Researcher: The target is the antirestriction protein KlcA: MQYAKPVTLNVEECDRLFFLPYLFGQDFLYVEASVYALAKKMMPEYEGGFWHFIRLPDGGGYMMPDGDRFHMVNGANWFDRTVSADAAGIILTSLVINRQLWLYHDSGDAGLTQLYRMRDAQLWRHIEFHPECNAIYAALD

The starting nanobody, numbered sequentially along its chain, is: QLQLVESGGGLVQAGGSMRLSCAASRNIENFAYGWHRQAPGKQRELVAKIGDFSITYADSVKGRFTISRDNTKNTVYLQMNSLKVEDTAVYYCAAIDKRYNEAYWGQGTQVTVSS

Modeller: All structures and outcomes here are computed predictions, not laboratory measurements.

Researcher: What does A103E, in the binder's CDR3, do?

Modeller: Predicted affinity is higher, and this design becomes the parent for the next swap. With Ala103, the nanobody has no reliable placement on the target. With Glu103 it has one, in which the new side chain just grazes the target's Trp78. So light a contact does not fully explain the gain.

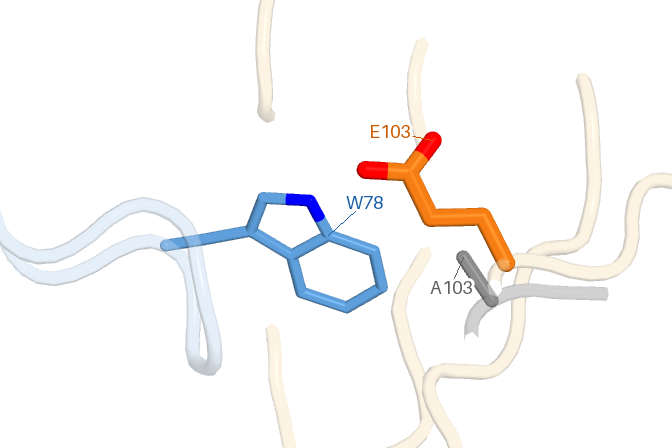
A103E beside target Trp78, with the old side chain gray, the new one orange and the target's residues blue. Here and below, any dashes link polar atoms that lie close in one sampled model; the discussion ignores those that don't recur across predictions.

Researcher: And R99Y, in the same loop?

Modeller: That design is predicted to bind far worse, so the parent stays. Binder Arg99 has no consistent target partner, yet with tyrosine there the complex becomes uncertain. The contacts give no reason, though the loop may depend on arginine's charge or flexibility.

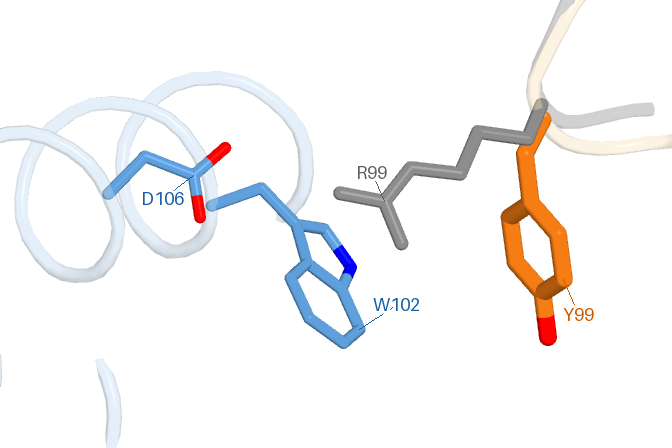
R99Y laid onto the parent's pose, with target Trp102 and Asp106.

Researcher: What about G51Y+F53D in CDR2?

Modeller: Predicted affinity is far lower, and neither swap is kept. In the parent, binder Gly51 brushes the target's Asp141. Binder Phe53 rests against target Trp124, Tyr137, Leu140 and Asp141, with a backbone hydrogen bond to that aspartate. The variant has no dependable binding position. A charge facing that largely hydrophobic patch could be responsible, as could bulk in place of glycine, but this design cannot separate them.

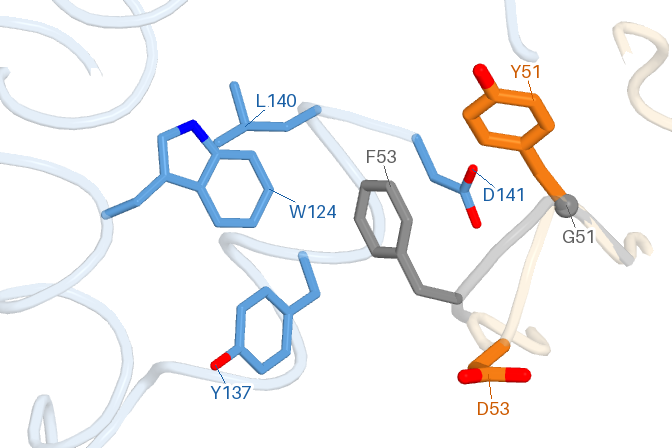
G51Y+F53D laid onto the parent's pose, with target Trp124, Tyr137, Leu140 and Asp141.

Researcher: How does F53L fare alone?

Modeller: It is predicted to bind worse, so Phe53 stays. Leucine keeps the backbone hydrogen bond and still meets target Trp124, Tyr137 and Asp141, but no longer reaches Leu140. The binder's neighbouring Ser54 also stops pressing against Asp141. Leucine is hydrophobic too, but probably covers this patch less fully than a broad, flat ring.

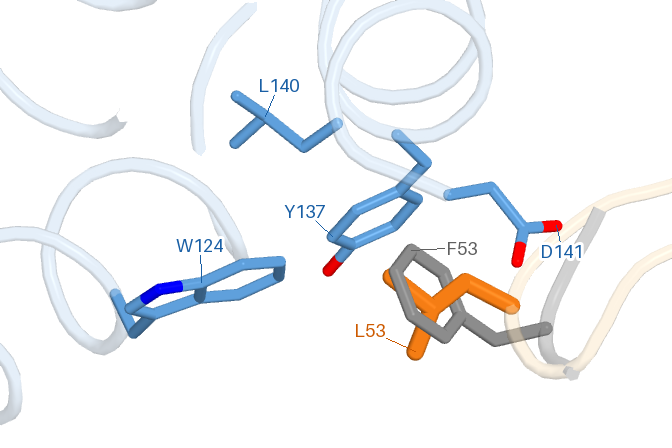
F53L among target Trp124, Tyr137, Leu140 and Asp141.

Researcher: And with a CDR3 swap alongside, as F53L+N101L?

Modeller: Predicted affinity is lower than the parent's, and the pair is dropped. The binder gives up the Phe53 ring along with Asn101, which lies against target Ala76, and the resulting complex is too uncertain to read contacts from. Since F53L is unfavorable alone, the effect of N101L remains unclear.

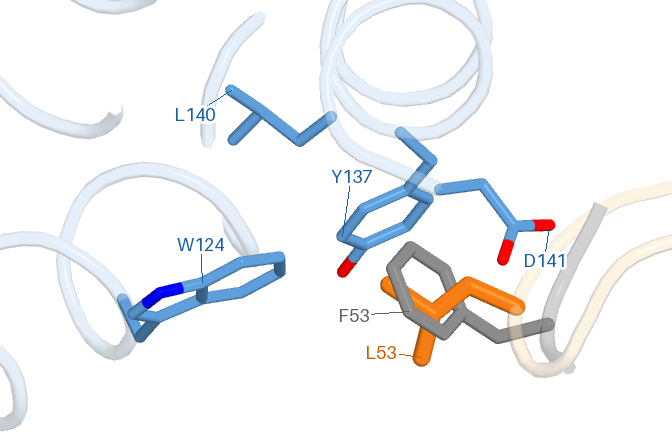
The F53L swap of this pair, with target Trp124, Tyr137, Leu140 and Asp141.

Researcher: What happens with A94F, at the base of CDR3?

Modeller: The design is predicted to bind far worse, so Ala94 remains. Its methyl group sits against the target's Trp78, and with phenylalanine there the nanobody finds no convincing placement. The likely reason is that the space beside this tryptophan fits a small side chain and cannot take another ring.

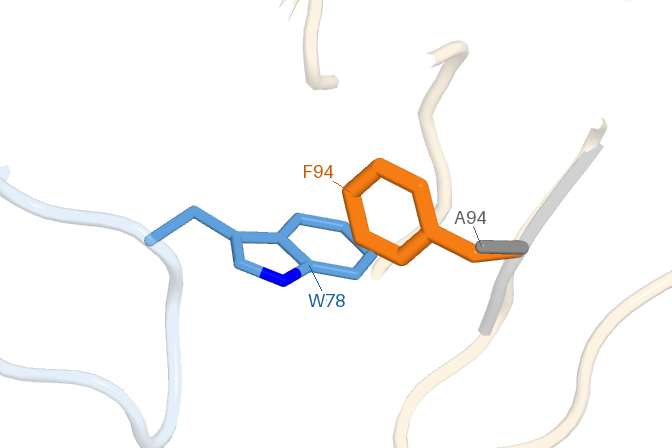
A94F laid onto the parent's pose, beside target Trp78.

Researcher: How about Y33L+Y100I, in CDR1 and CDR3?

Modeller: This pair is predicted to bind better and becomes the new parent. Binder position 33 only skims target Trp78, whether tyrosine or leucine, and position 100 has no lasting target contact either way. The visible change is next door, where binder Ala32 now meets target Asn77. Trimming the aromatic side chains may let the loops settle differently, but neither swap can be credited alone.

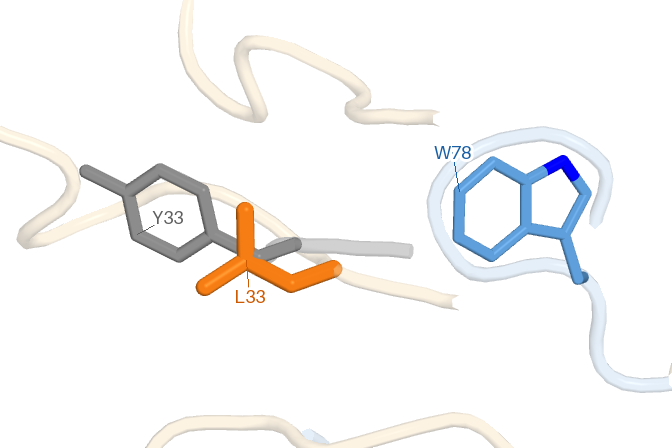
The Y33L swap of this pair, beside target Trp78.

Researcher: What does A32L do in CDR1?

Modeller: It gives higher predicted affinity and is carried into the parent. Where alanine touches only target Asn77, leucine reaches Trp78 as well. Binder Glu103 also gains a hydrogen bond to Trp78, while binder Ile96 loses contact with target Ala76. The longer hydrophobic side chain plausibly helps enclose the tryptophan, whose ring NH is a natural donor for a carboxylate.

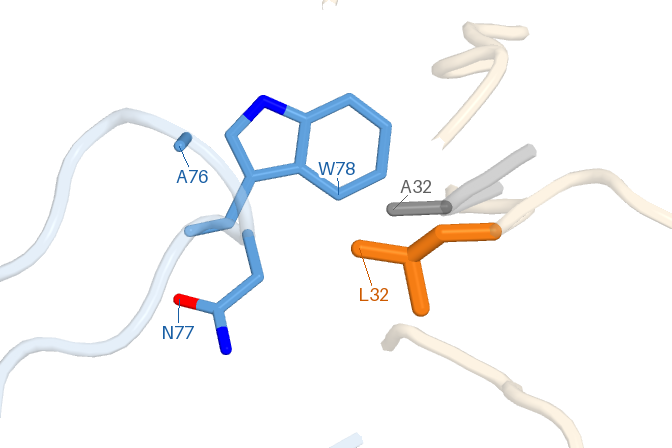
A32L with target Ala76, Asn77 and Trp78.

Researcher: What is the result of F53L on this parent?

Modeller: Predicted affinity is lower here too, and the swap is set aside. This time leucine holds on to target Trp124, Leu140 and Asp141, including the backbone hydrogen bond, but misses Tyr137. Around Asp141, binder Ser54 loses its packing, Lys98 trades a salt bridge for a hydrogen bond to the target's backbone, and Asp52 no longer brings its like charge close. In both parents leucine leaves part of the patch uncovered, which suggests it is too small.

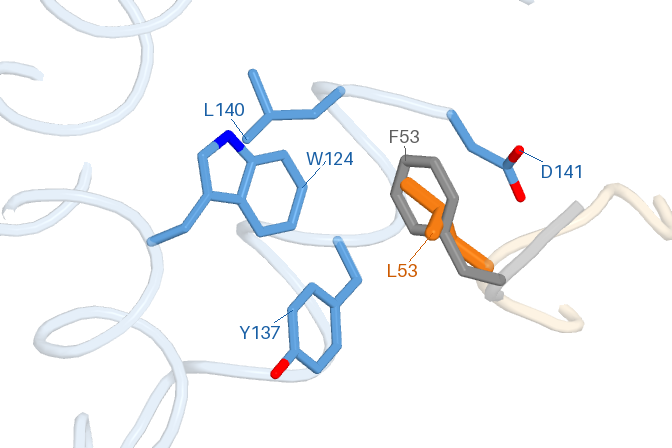
F53L with target Trp124, Tyr137, Leu140 and Asp141.

Researcher: And F53G?

Modeller: That one is predicted to bind far worse, leaving the parent unchanged. Glycine keeps none of the ring's contacts with the target. Binder Asp52 also loses its backbone hydrogen bond to target Asp141, and binder Ser54 comes away from target Tyr137. Asp141 gains a salt bridge from binder Lys49 and is relieved of Asp52's nearby charge, but apparently neither makes up for the vacated patch.

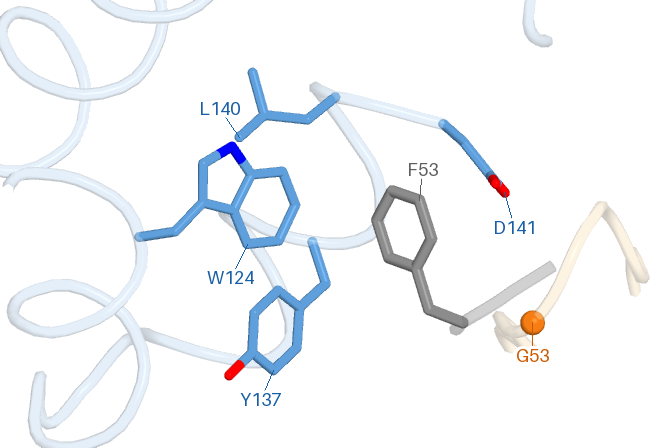
F53G facing target Trp124, Tyr137, Leu140 and Asp141.

Researcher: What about S54K, one position along CDR2?

Modeller: Predicted affinity is far lower, so serine stays. Binder Ser54 nestles against target Tyr137 and Asp141, hydrogen bonding to the latter through both backbone and side chain. Lysine keeps the packing and the backbone bond, but its side chain touches and bonds to target Asn134 instead. Binder Ile96 also regains target Ala76. The short hydroxyl's bond to Asp141 seems worth more than these additions, even though lysine's charge might look suited to an aspartate.

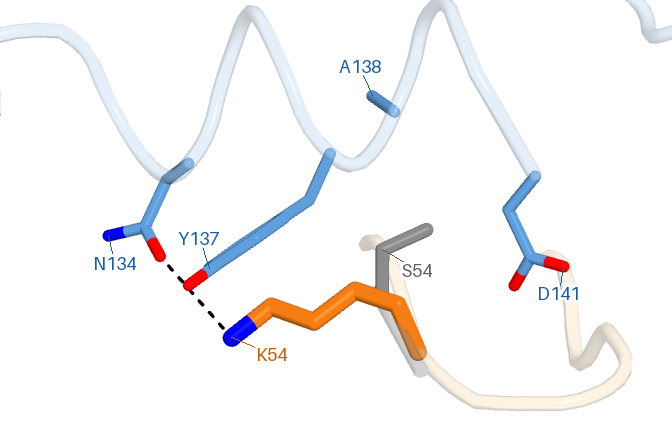
S54K with target Asn134, Tyr137, Ala138 and Asp141.

Researcher: How does T56D, also in CDR2, compare?

Modeller: Predicted affinity is about the same, and the parent keeps Thr56. Threonine only grazes target Ala138, whereas aspartate rests against it and forms a salt bridge with target Arg81. That arginine also gains a backbone hydrogen bond from binder Tyr57 and a salt bridge from binder Asp59, while binder Lys98 bonds to the backbone of target Asp141. These polar contacts may only repay the cost of stripping water from the groups involved.

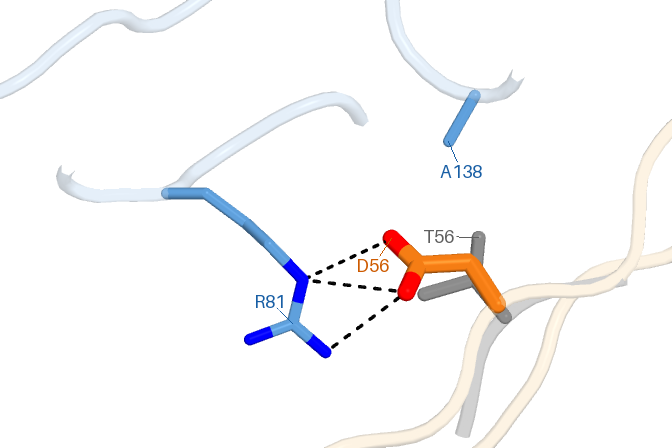
T56D with target Arg81 and Ala138.

Researcher: What comes of F53G+N101V, in CDR2 and CDR3?

Modeller: The pair is predicted to bind far worse and is not kept. Binder Phe53 covers the patch around target Trp124, while binder Asn101 now only brushes target Ala76. With both replaced, no trustworthy arrangement emerges. F53G alone causes a large predicted loss, so this says little about valine.

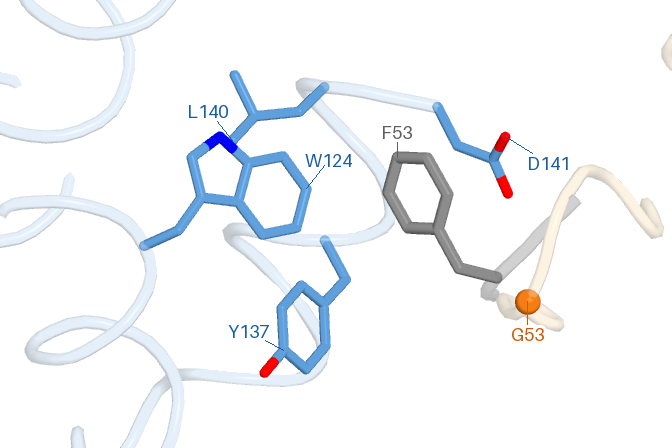
The F53G swap of this pair laid onto the parent's pose, with target Trp124, Tyr137, Leu140 and Asp141.

Researcher: And G51R in CDR2?

Modeller: Far lower predicted affinity means Gly51 stays. Arginine touches target Asp141 as faintly as glycine does, but its neighbours suffer: binder Asp52 loses its backbone hydrogen bond to Asp141, and Phe53 comes off target Trp124. Binder Lys49 gains a salt bridge to Asp141, binder Lys98 bonds to the backbone of target Ala76, and Asp52's charge repulsion eases, none of which compensates. I infer that bulk here distorts CDR2, which would also fit the earlier design containing G51Y.

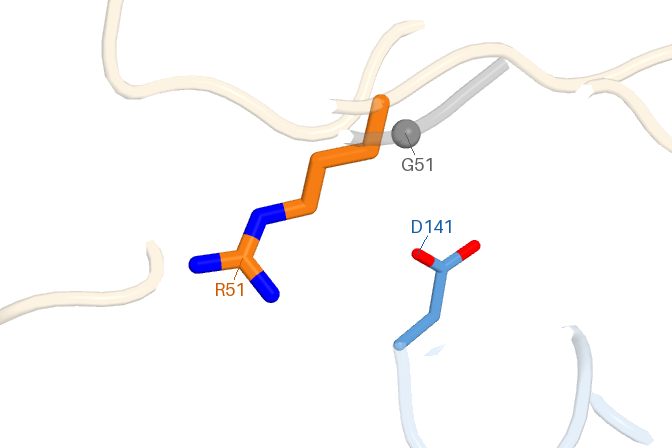
G51R beside target Asp141.

Researcher: What does L33E do in CDR1?

Modeller: It is predicted to bind worse, so Leu33 is retained. Both side chains make only glancing contact with target Trp78. The differences appear in CDR2, where binder Phe53 loses target Leu140 and binder Ser54 shifts its packing from target Asp141 to Ala138. A charge at position 33 may unsettle the adjacent loop.

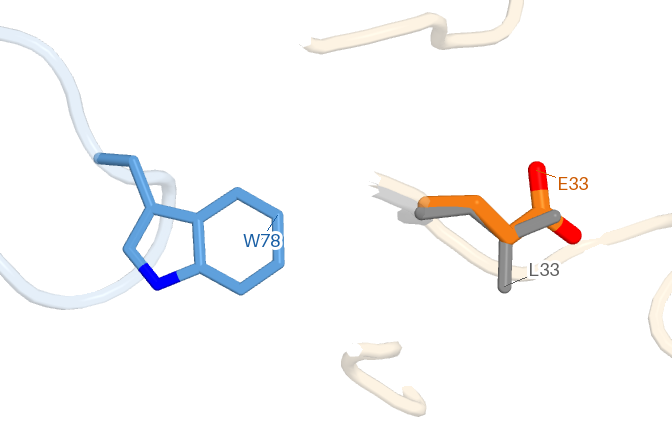
L33E beside target Trp78.

Researcher: Which design comes out best overall?

Modeller: The one carrying A32L+Y33L+Y100I+A103E. It is predicted to bind far better than the start, with a confidently modelled interface. Its sequence is: QLQLVESGGGLVQAGGSMRLSCAASRNIENFLLGWHRQAPGKQRELVAKIGDFSITYADSVKGRFTISRDNTKNTVYLQMNSLKVEDTAVYYCAAIDKRINEEYWGQGTQVTVSS

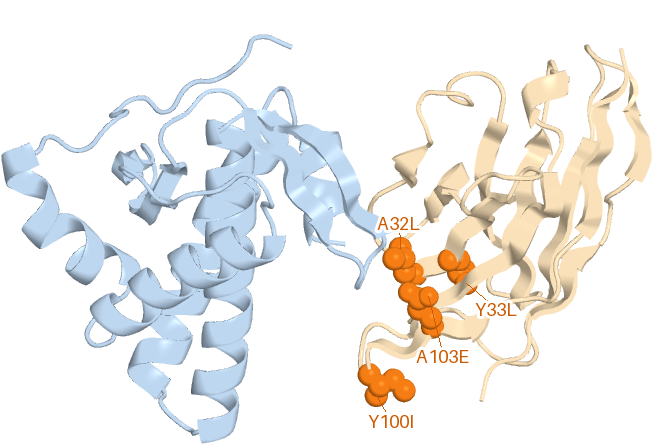
The whole final complex, with the target pale blue, the binder pale orange and the side chains that differ from the start as orange spheres.

Researcher: So what does KlcA want from a binder?

Modeller: The predictions favor a close fit at two neighbouring sites. One is the target's Trp78, surrounded by binder Leu32, Lys49, Ala94 and Ile96 and by framework residues His36 and Leu46, with a hydrogen bond from Glu103. Here they favor leucine's hydrophobic reach at 32, a small side chain at 94 and glutamate at 103.

The other is the target's helical patch of Trp124, Tyr137 and Leu140, together with Asp141 just beyond it. There the predictions favor an aromatic ring at binder position 53, a small hydrogen-bonding serine at 54 and glycine at 51. Asp141 is held by the CDR2 backbone and by a salt bridge from binder Lys98.

They disfavor shrinking binder Phe53, adding bulk at 51 or 94, and placing lysine at 54, glutamate at 33 or tyrosine at 99. Extra salt bridges to the target's Arg81 bring no clear predicted gain, so the fit around Trp78 and along CDR2 comes first.